Researcher: The target is 2,4-dihydroxyhept-2-ene-1,7-dioic acid aldolase from Alphaproteobacteria.

Target sequence: MPASRAVVPTASASRYLQQLCKHWGHKFEVSFDPTAGKVALPSGPVELAASDTVLEVTCRIEGEGDLPRMQQVVADHLNRFAHREGELQFDWQPLA

Starting nanobody: QVQLQESGGGLVQAGGSLRLSCAASGSIDNIRAMGWYRQAPGKEREFVAGIRTFDITVYADSVKGRFTISRDNAKNTVYLQMNSLKPEDTAVYYCAVTQRFALNKDLYNPSNMDYWGQGTQVTVSS

This is the structural model for those sequences.
Amino acid sequence: MPASRAVVPTASASRYLQQLCKHWGHKFEVSFDPTAGKVALPSGPVELAASDTVLEVTCRIEGEGDLPRMQQVVADHLNRFAHREGELQFDWQPLA
Amino acid sequence: QVQLQESGGGLVQAGGSLRLSCAASGSIDNIRAMGWYRQAPGKEREFVAGIRTFDITVYADSVKGRFTISRDNAKNTVYLQMNSLKPEDTAVYYCAVTQRFALNKDLYNPSNMDYWGQGTQVTVSS
Repeated sequence: MPASRAVVPTASASRYLQQLCKHWGHKFEVSFDPTAGKVALPSGPVELAASDTVLEVTCRIEGEGDLPRMQQVVADHLNRFAHREGELQFDWQPLA
Repeated sequence: QVQLQESGGGLVQAGGSLRLSCAASGSIDNIRAMGWYRQAPGKEREFVAGIRTFDITVYADSVKGRFTISRDNAKNTVYLQMNSLKPEDTAVYYCAVTQRFALNKDLYNPSNMDYWGQGTQVTVSS
């Protein structure tokens, strides 16, 4: 199944993770704590991991779906929270 | 499917050191965490140490300051450096990995582990 991961340098990784999970918790099934999160999007899961310096984002298609579109949706939403530090750069790398 | 190969167990005197290794192969891209567990005769398997993304580590209280978990990503190998060993550290040590998502409080629960190694005996004599 198609999957990709981006490792985004940021000092605010946990904040972005939690903001995204809270935002999407109104629409989708979500589980999270300050360093790990999972959102069940219609196309498949988004998983997040946070350290003091890095936000890791993994997008996975389950069944039918469009990985580039999923990546863009996730990146756009995270960038809404990043107004103080500027646009986050997602360098998506494919997973096997 | 992930295969785990453990090594480094043996007999050592109290106060001594051992280094355990656990090499992972197979479908390793989806591994979320790797951990060490131990089981003494007549006891339940207990968590010892774990490592996950960004080399974030967790230790059982009974081993903090004495044991160090580390990882070599190029070799897909996790190490457990065991220093200041005590007779109560005597057990079969197991390596395990999970490919399942879990929150931090559940991540190292043995029931969350997908693959287990065969175990290596550590015996600490007084």

Modeller: The structures and binding outcomes here are all predictions, with no measurements behind them.

Researcher: Numbering each chain sequentially, what happens with the binder swaps Asp29→Gly and Asn30→Asp in CDR1, plus Phe101→Asn in CDR3?

Modeller: That design is less likely to bind, by the model, so the start remains the parent sequence. There, Phe101 lies against the target's Ala36, Gly37, Lys38 and Glu47, Asn30 hydrogen-bonds to its Arg60, and Asp29 grazes its Arg5 and Ala96. The variant cannot be placed reliably. Losing the ring may matter, but the swaps cannot be separated.

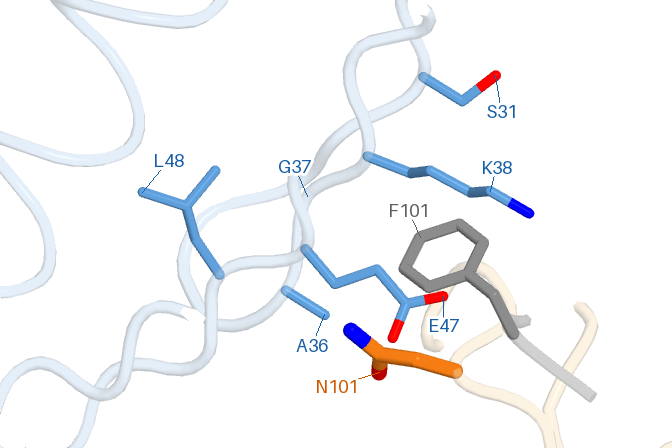
Phe101→Asn, with the old side chain gray, the new one orange, and target residues including Ala36, Gly37, Lys38 and Glu47 blue. Each close-up shows one of several predicted models, with close polar atoms joined by dashes; only those that persist from model to model count as bonds in the text.

Researcher: What about Leu103→Phe, also in CDR3?

Modeller: It is predicted to diminish binding. Leu103 rests on target Phe32 and Asp33, and with phenylalanine no dependable complex emerges. Both side chains are hydrophobic, so the site may suit a branched shape better than a larger, flat one.

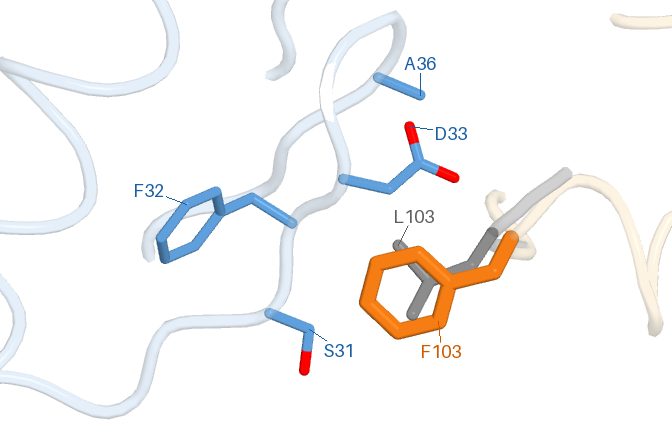
Leu103→Phe beside target Phe32 and Asp33.

Researcher: And Phe54→Val in CDR2?

Modeller: This is predicted to boost binding, and it joins the parent sequence. The ring covered target Ala49, Ser51, Val54 and Glu56, whereas the new valine meets only the target's Val54. Binder Ile56 now settles against target Ser51, while binder Arg52 loses its hydrogen bond to target Thr35. A smaller hydrophobic group may let the loop sit more comfortably.

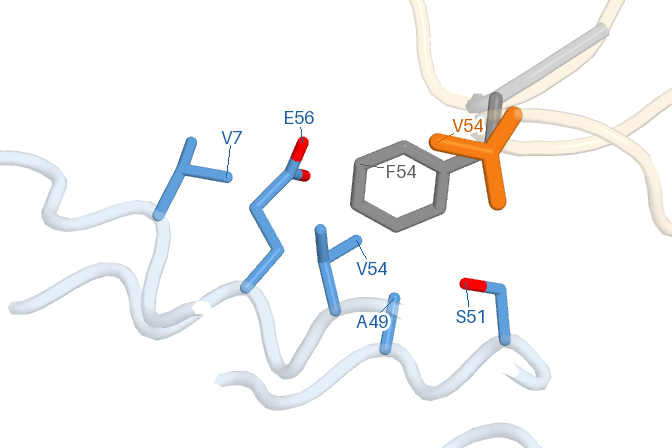
Binder Phe54→Val among target Ala49, Ser51, Val54 and Glu56.

Researcher: How do Asn30→Asp, Phe101→Ile and Leu103→Glu fare together?

Modeller: By the model, they make the nanobody less likely to bind. It docks differently, with Ile101 on target Thr35 and Ser51 and Glu103 on target Val54, away from the patches those positions covered before. Asp30 finds no lasting partner, although its charge might have suited target Arg60. The altered CDR3 may no longer hold the original orientation.

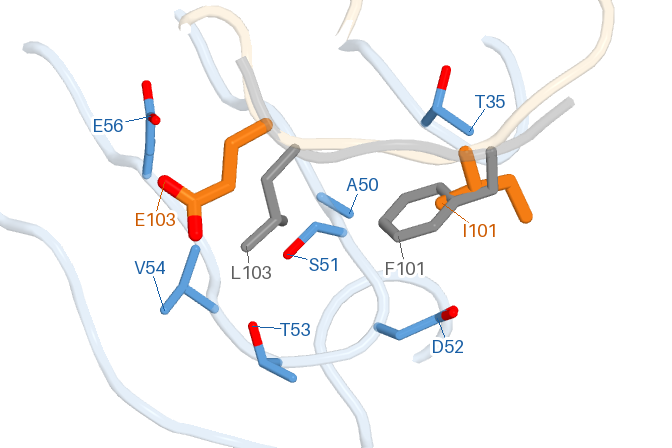
Phe101→Ile and Leu103→Glu near target Thr35, Ser51 and Val54, with the old binder laid onto the new pose.

Researcher: What does Phe101→Glu do alone?

Modeller: The swap is predicted to diminish binding. Of the ring's partners, glutamate keeps only target Glu47, through packing and a backbone hydrogen bond. The binder shifts: its Arg32 trades a salt bridge with target Glu47 for one with Glu56, its Arg52 pairs with target Asp33, and its Asn30 lets go of target Arg60. The new charge pairs apparently do not make up for the ring's packing.

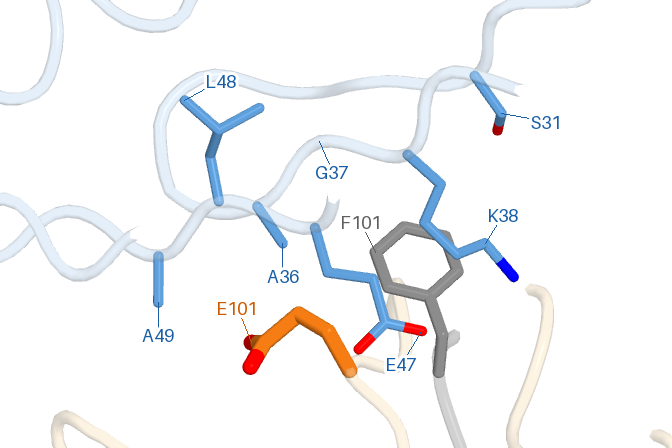
Phe101→Glu with target Ala36, Gly37, Lys38 and Glu47.

Researcher: What comes of Thr53→Ser in CDR2?

Modeller: The design is more likely to bind, by the model, and becomes the parent sequence. Threonine only brushed target Glu56, while serine hydrogen-bonds to it. Both carry a hydroxyl, so dropping the methyl group may free it to turn toward the carboxylate.

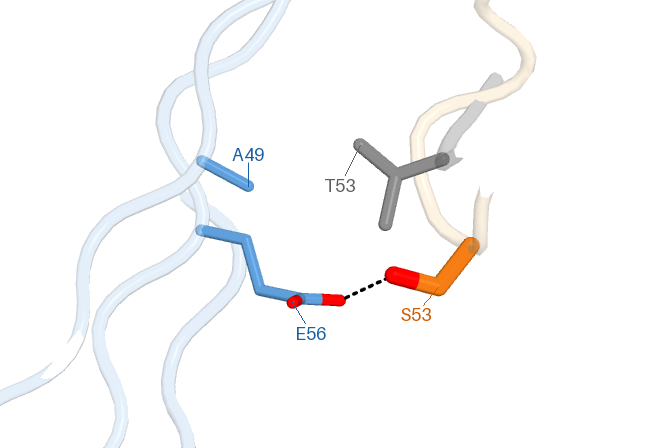
Thr53→Ser beside target Ala49 and Glu56.

Researcher: And Arg32→Tyr in CDR1?

Modeller: Predicted binding is about unchanged, and the parent sequence keeps arginine. Arg32 forms a salt bridge with target Glu47 but also sits near the positive target Arg60. Tyrosine just skims target Ala36 and Glu47, and contacts made by binder Asp29, Asn30 and Ile56 disappear. Relief from charge repulsion may offset those losses.

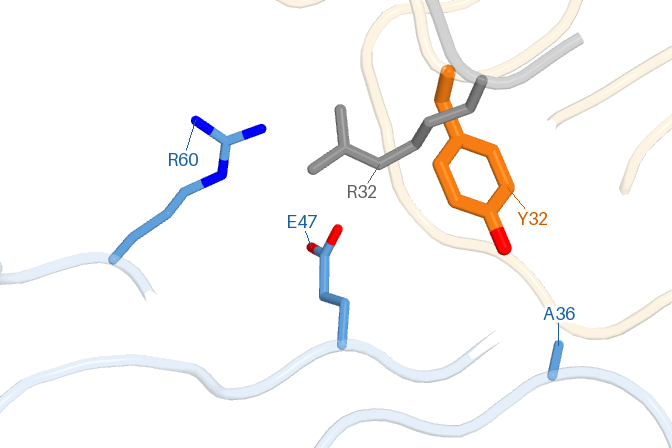
Arg32→Tyr with target Ala36, Glu47 and Arg60.

Researcher: How does Phe101→Ser compare?

Modeller: It is far less likely to bind, by the model, and has no trustworthy docked arrangement. Target Ala36 and Gly37 have little or no side chain, probably leaving a flat stretch of strand that a ring can cover and a small, polar serine cannot.

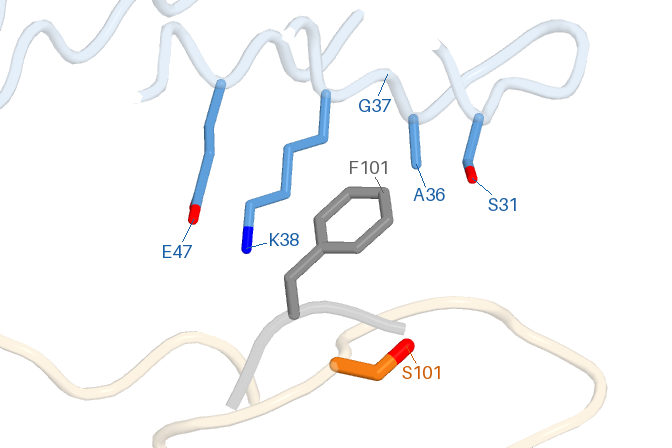
Phe101→Ser laid onto the earlier design's pose, by target Ala36, Gly37, Lys38 and Glu47.

Researcher: Suppose Asn30→Asp is paired with Phe101→Asn.

Modeller: The pair is predicted to diminish binding sharply. It replaces both the amide that bonded to target Arg60 and the ring on the target strands, and the binder's position becomes uncertain. The ring's loss could be enough, so this says little about aspartate itself.

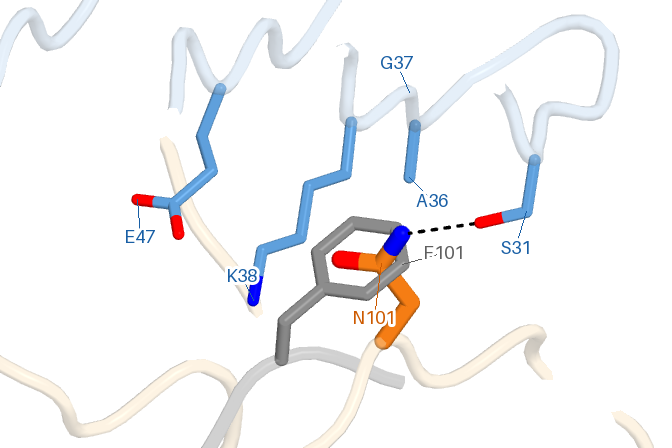
Phe101→Asn against target Ala36, Gly37, Lys38 and Glu47.

Researcher: What about Phe101→Asn with Leu103→Tyr?

Modeller: By the model, this design is much less likely to bind. Phe101 and Leu103 covered neighbouring patches around target Gly37 and Phe32, and no clear binding mode survives their replacement. An aromatic ring at 103 does not appear to stand in for the one at 101.

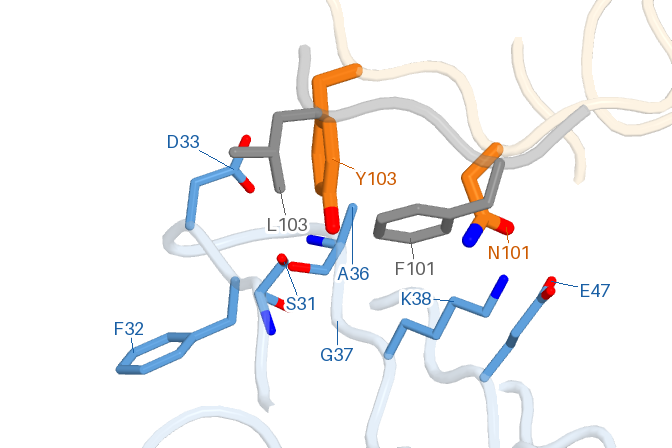
Phe101→Asn and Leu103→Tyr laid onto the earlier design's pose, near target Phe32, Asp33, Gly37 and Lys38.

Researcher: What is the effect of Ser53→Ala?

Modeller: It is predicted to diminish binding. Alanine lacks the hydroxyl, so the hydrogen bond to target Glu56 gives way to a faint touch. This suggests that serine's advantage over threonine in this setting comes from the bond, and not simply from being smaller.

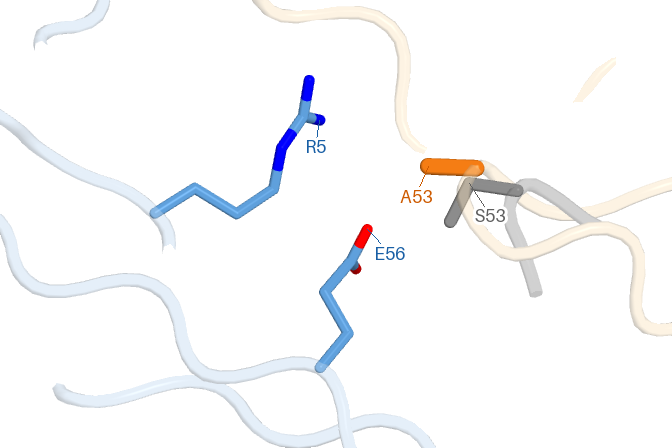
Ser53→Ala with target Arg5 and Glu56.

Researcher: And next door in CDR2, Arg52→His?

Modeller: That leaves the nanobody far less likely to bind, by the model. Arg52 makes only glancing contact with target Thr35, Ala36 and Ala49 in the parent sequence, yet the histidine variant has no reliable placement. Those contacts do not explain so large an effect.

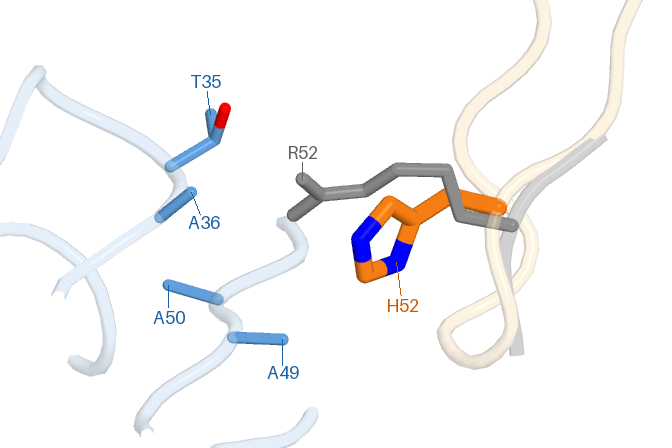
Arg52→His laid onto the earlier design's pose, beside target Thr35, Ala36 and Ala49.

Researcher: How about Ser53→Asn together with Leu103→Thr?

Modeller: They are predicted to diminish binding greatly, and the new contacts cannot be read with confidence. Asparagine may fail to reproduce serine's bond to target Glu56, and threonine offers less hydrophobic reach toward target Phe32 and Asp33. Either or both could be responsible.

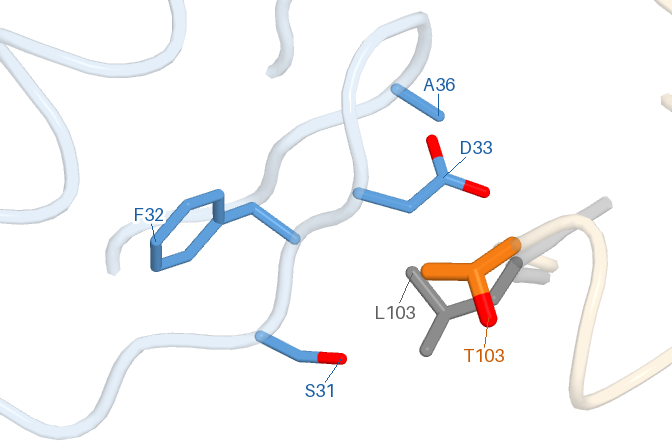
Leu103→Thr next to target Phe32 and Asp33.

Researcher: What happens with Ala102→Ile and Asn104→Leu in CDR3?

Modeller: They are predicted to boost binding, and both enter the parent sequence. Position 104 loses its hydrogen bond to target Thr35 but keeps its backbone bond to target Asp33, and binder Arg52 bonds to Thr35 again. Ile102 grazes target Ala36 as alanine did, while binder Asp29 loses a bond to the backbone of target Ala96. These exchanges do not clearly explain the gain, and neither swap can take sole credit.

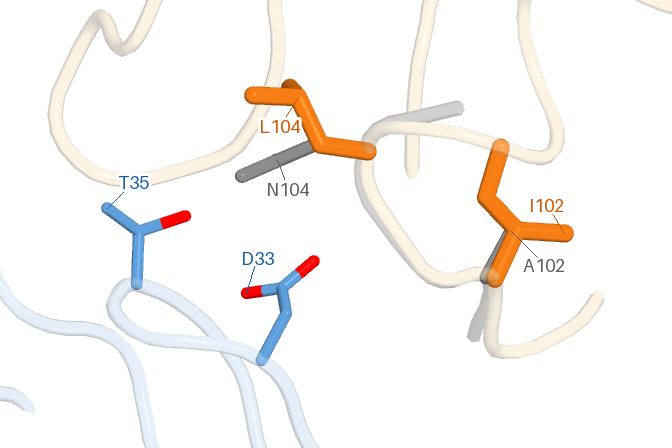
Ala102→Ile and Asn104→Leu with target Asp33 and Thr35.

Researcher: And Asn30→Glu in CDR1, with Ser53→Thr and Asp55→Gly in CDR2?

Modeller: This design is more likely to bind, by the model, and all three swaps carry forward. Asn30 had only a light touch on target Arg60 by now, and the longer, negative glutamate forms a salt bridge with it. That is a plausible source of the gain, though it is not isolated. Ser53 was no longer hydrogen-bonded to target Glu56, so returning to threonine, which just brushes it, may cost little. Position 55 has no persistent contact before or after.

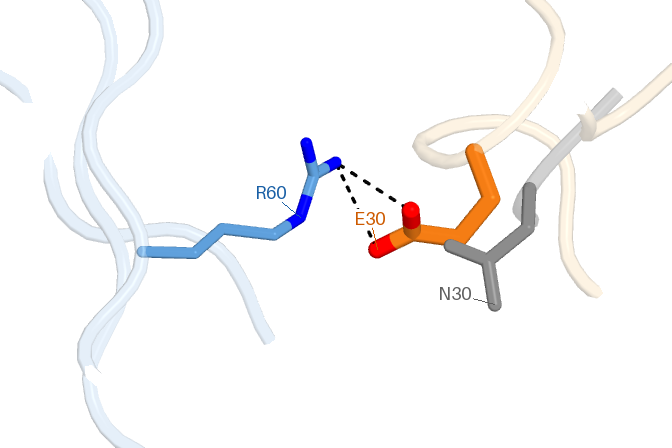
Asn30→Glu beside target Arg60.

Researcher: What does Phe101→Tyr do?

Modeller: It is predicted to diminish binding severely. Phenylalanine now fits against target Ser31 as well as Ala36, Gly37, Lys38 and Glu47, but tyrosine yields no convincing complex. The only addition is a hydroxyl, which may lack room or a bonding partner there.

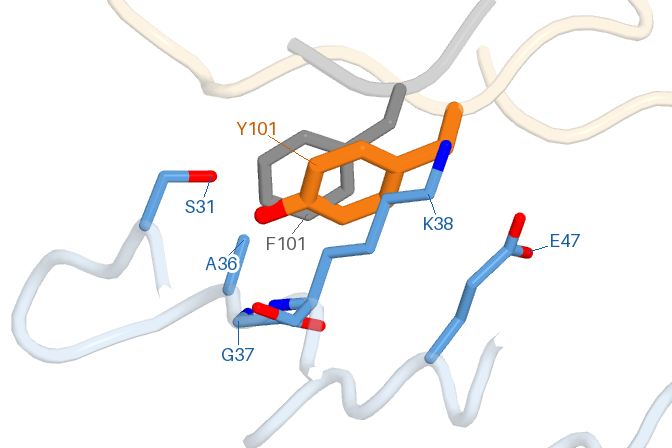
Phe101→Tyr among target Ser31, Ala36, Gly37, Lys38 and Glu47.

Researcher: What if Arg32→Asn accompanies Phe101→Met?

Modeller: The result is far less likely to bind, by the model. Methionine lies on target Ala36, Glu47, Leu48 and Ala49, leaving Ser31, Gly37 and Lys38. Asn32 cannot keep the salt bridge to target Glu47, and binder Glu30 and Arg52 lose their links to target Arg60 and Thr35. A new hydrogen bond from binder Thr53 to target Glu56 apparently cannot compensate.

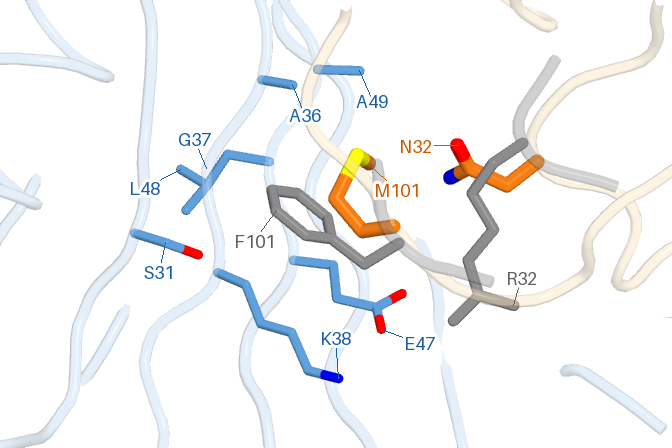
Arg32→Asn and Phe101→Met near target Ala36, Glu47, Leu48 and Ala49.

Researcher: And Phe101→Arg?

Modeller: By the model, it is much less likely to bind. Arginine could in principle pair with target Glu47, but no settled arrangement replaces the ring's packing. The patch also holds the target's positive Lys38, and burying a charge beside it may be costly.

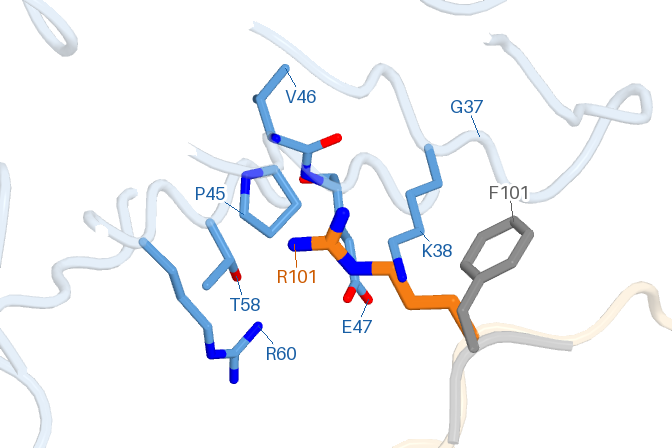
Phe101→Arg laid onto the earlier design's pose, near target Gly37, Lys38, Glu47 and Arg60.

Researcher: How do the binder swaps Val54→His and Phe101→Ser turn out?

Modeller: Together they are predicted to diminish binding steeply, with no dependable placement. In the parent sequence, binder Val54 nestles against target Ala49, Ser51, Val54 and Glu56, where histidine would be bulkier and more polar. Serine at 101 was already very damaging alone, so histidine's share is unknown.

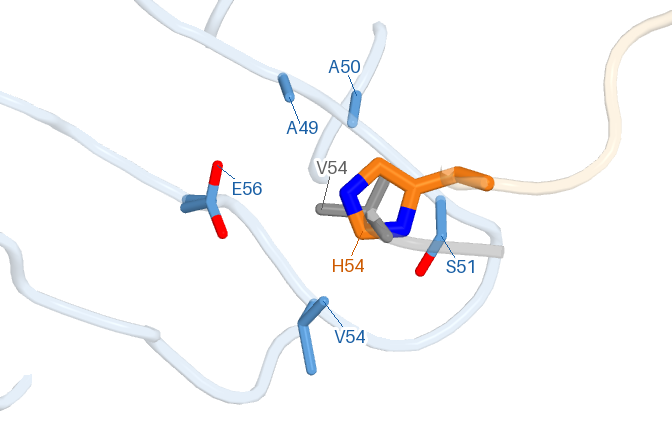
Binder Val54→His with target Ala49, Ser51, Val54 and Glu56.

Researcher: Which design is best overall?

Modeller: It is the one carrying Asn30→Glu, Phe54→Val, Asp55→Gly, Ala102→Ile and Asn104→Leu, with position 53 back at threonine. By the model, it is far more likely to bind than the start, and its interface is predicted with confidence.

Its sequence: QVQLQESGGGLVQAGGSLRLSCAASGSIDEIRAMGWYRQAPGKEREFVAGIRTVGITVYADSVKGRFTISRDNAKNTVYLQMNSLKPEDTAVYYCAVTQRFILLKDLYNPSNMDYWGQGTQVTVSS

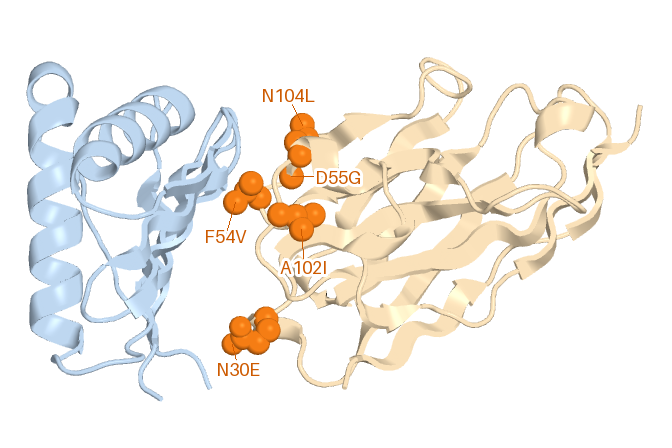
The whole final complex, with the target pale blue, the binder pale orange, and side chains that differ from the start as orange spheres.

Researcher: So what does this target want from a binder?

Modeller: In CDR3, the predictions favor phenylalanine at 101, lying across the target strands around Gly37, and leucine at 103 against target Phe32 and Asp33. Position 104 holds target Asp33 by a backbone bond, and leucine there is favored together with isoleucine at 102.

In CDR2, they favor a compact valine over phenylalanine at 54, and arginine at 52 by target Thr35. Serine at 53 helps when it bonds to target Glu56, though the best design does without it. In CDR1, Glu30 and Arg32 complement target Arg60 and Glu47. The glutamate's benefit is seen only alongside Thr53 and Gly55, and tyrosine does about as well at 32 in an earlier parent sequence.

The predictions argue against histidine at 52, alanine at 53, phenylalanine at 103 and, above all, replacing Phe101. Every design that does so is less likely to bind, by the model, even with a side chain as similar as tyrosine.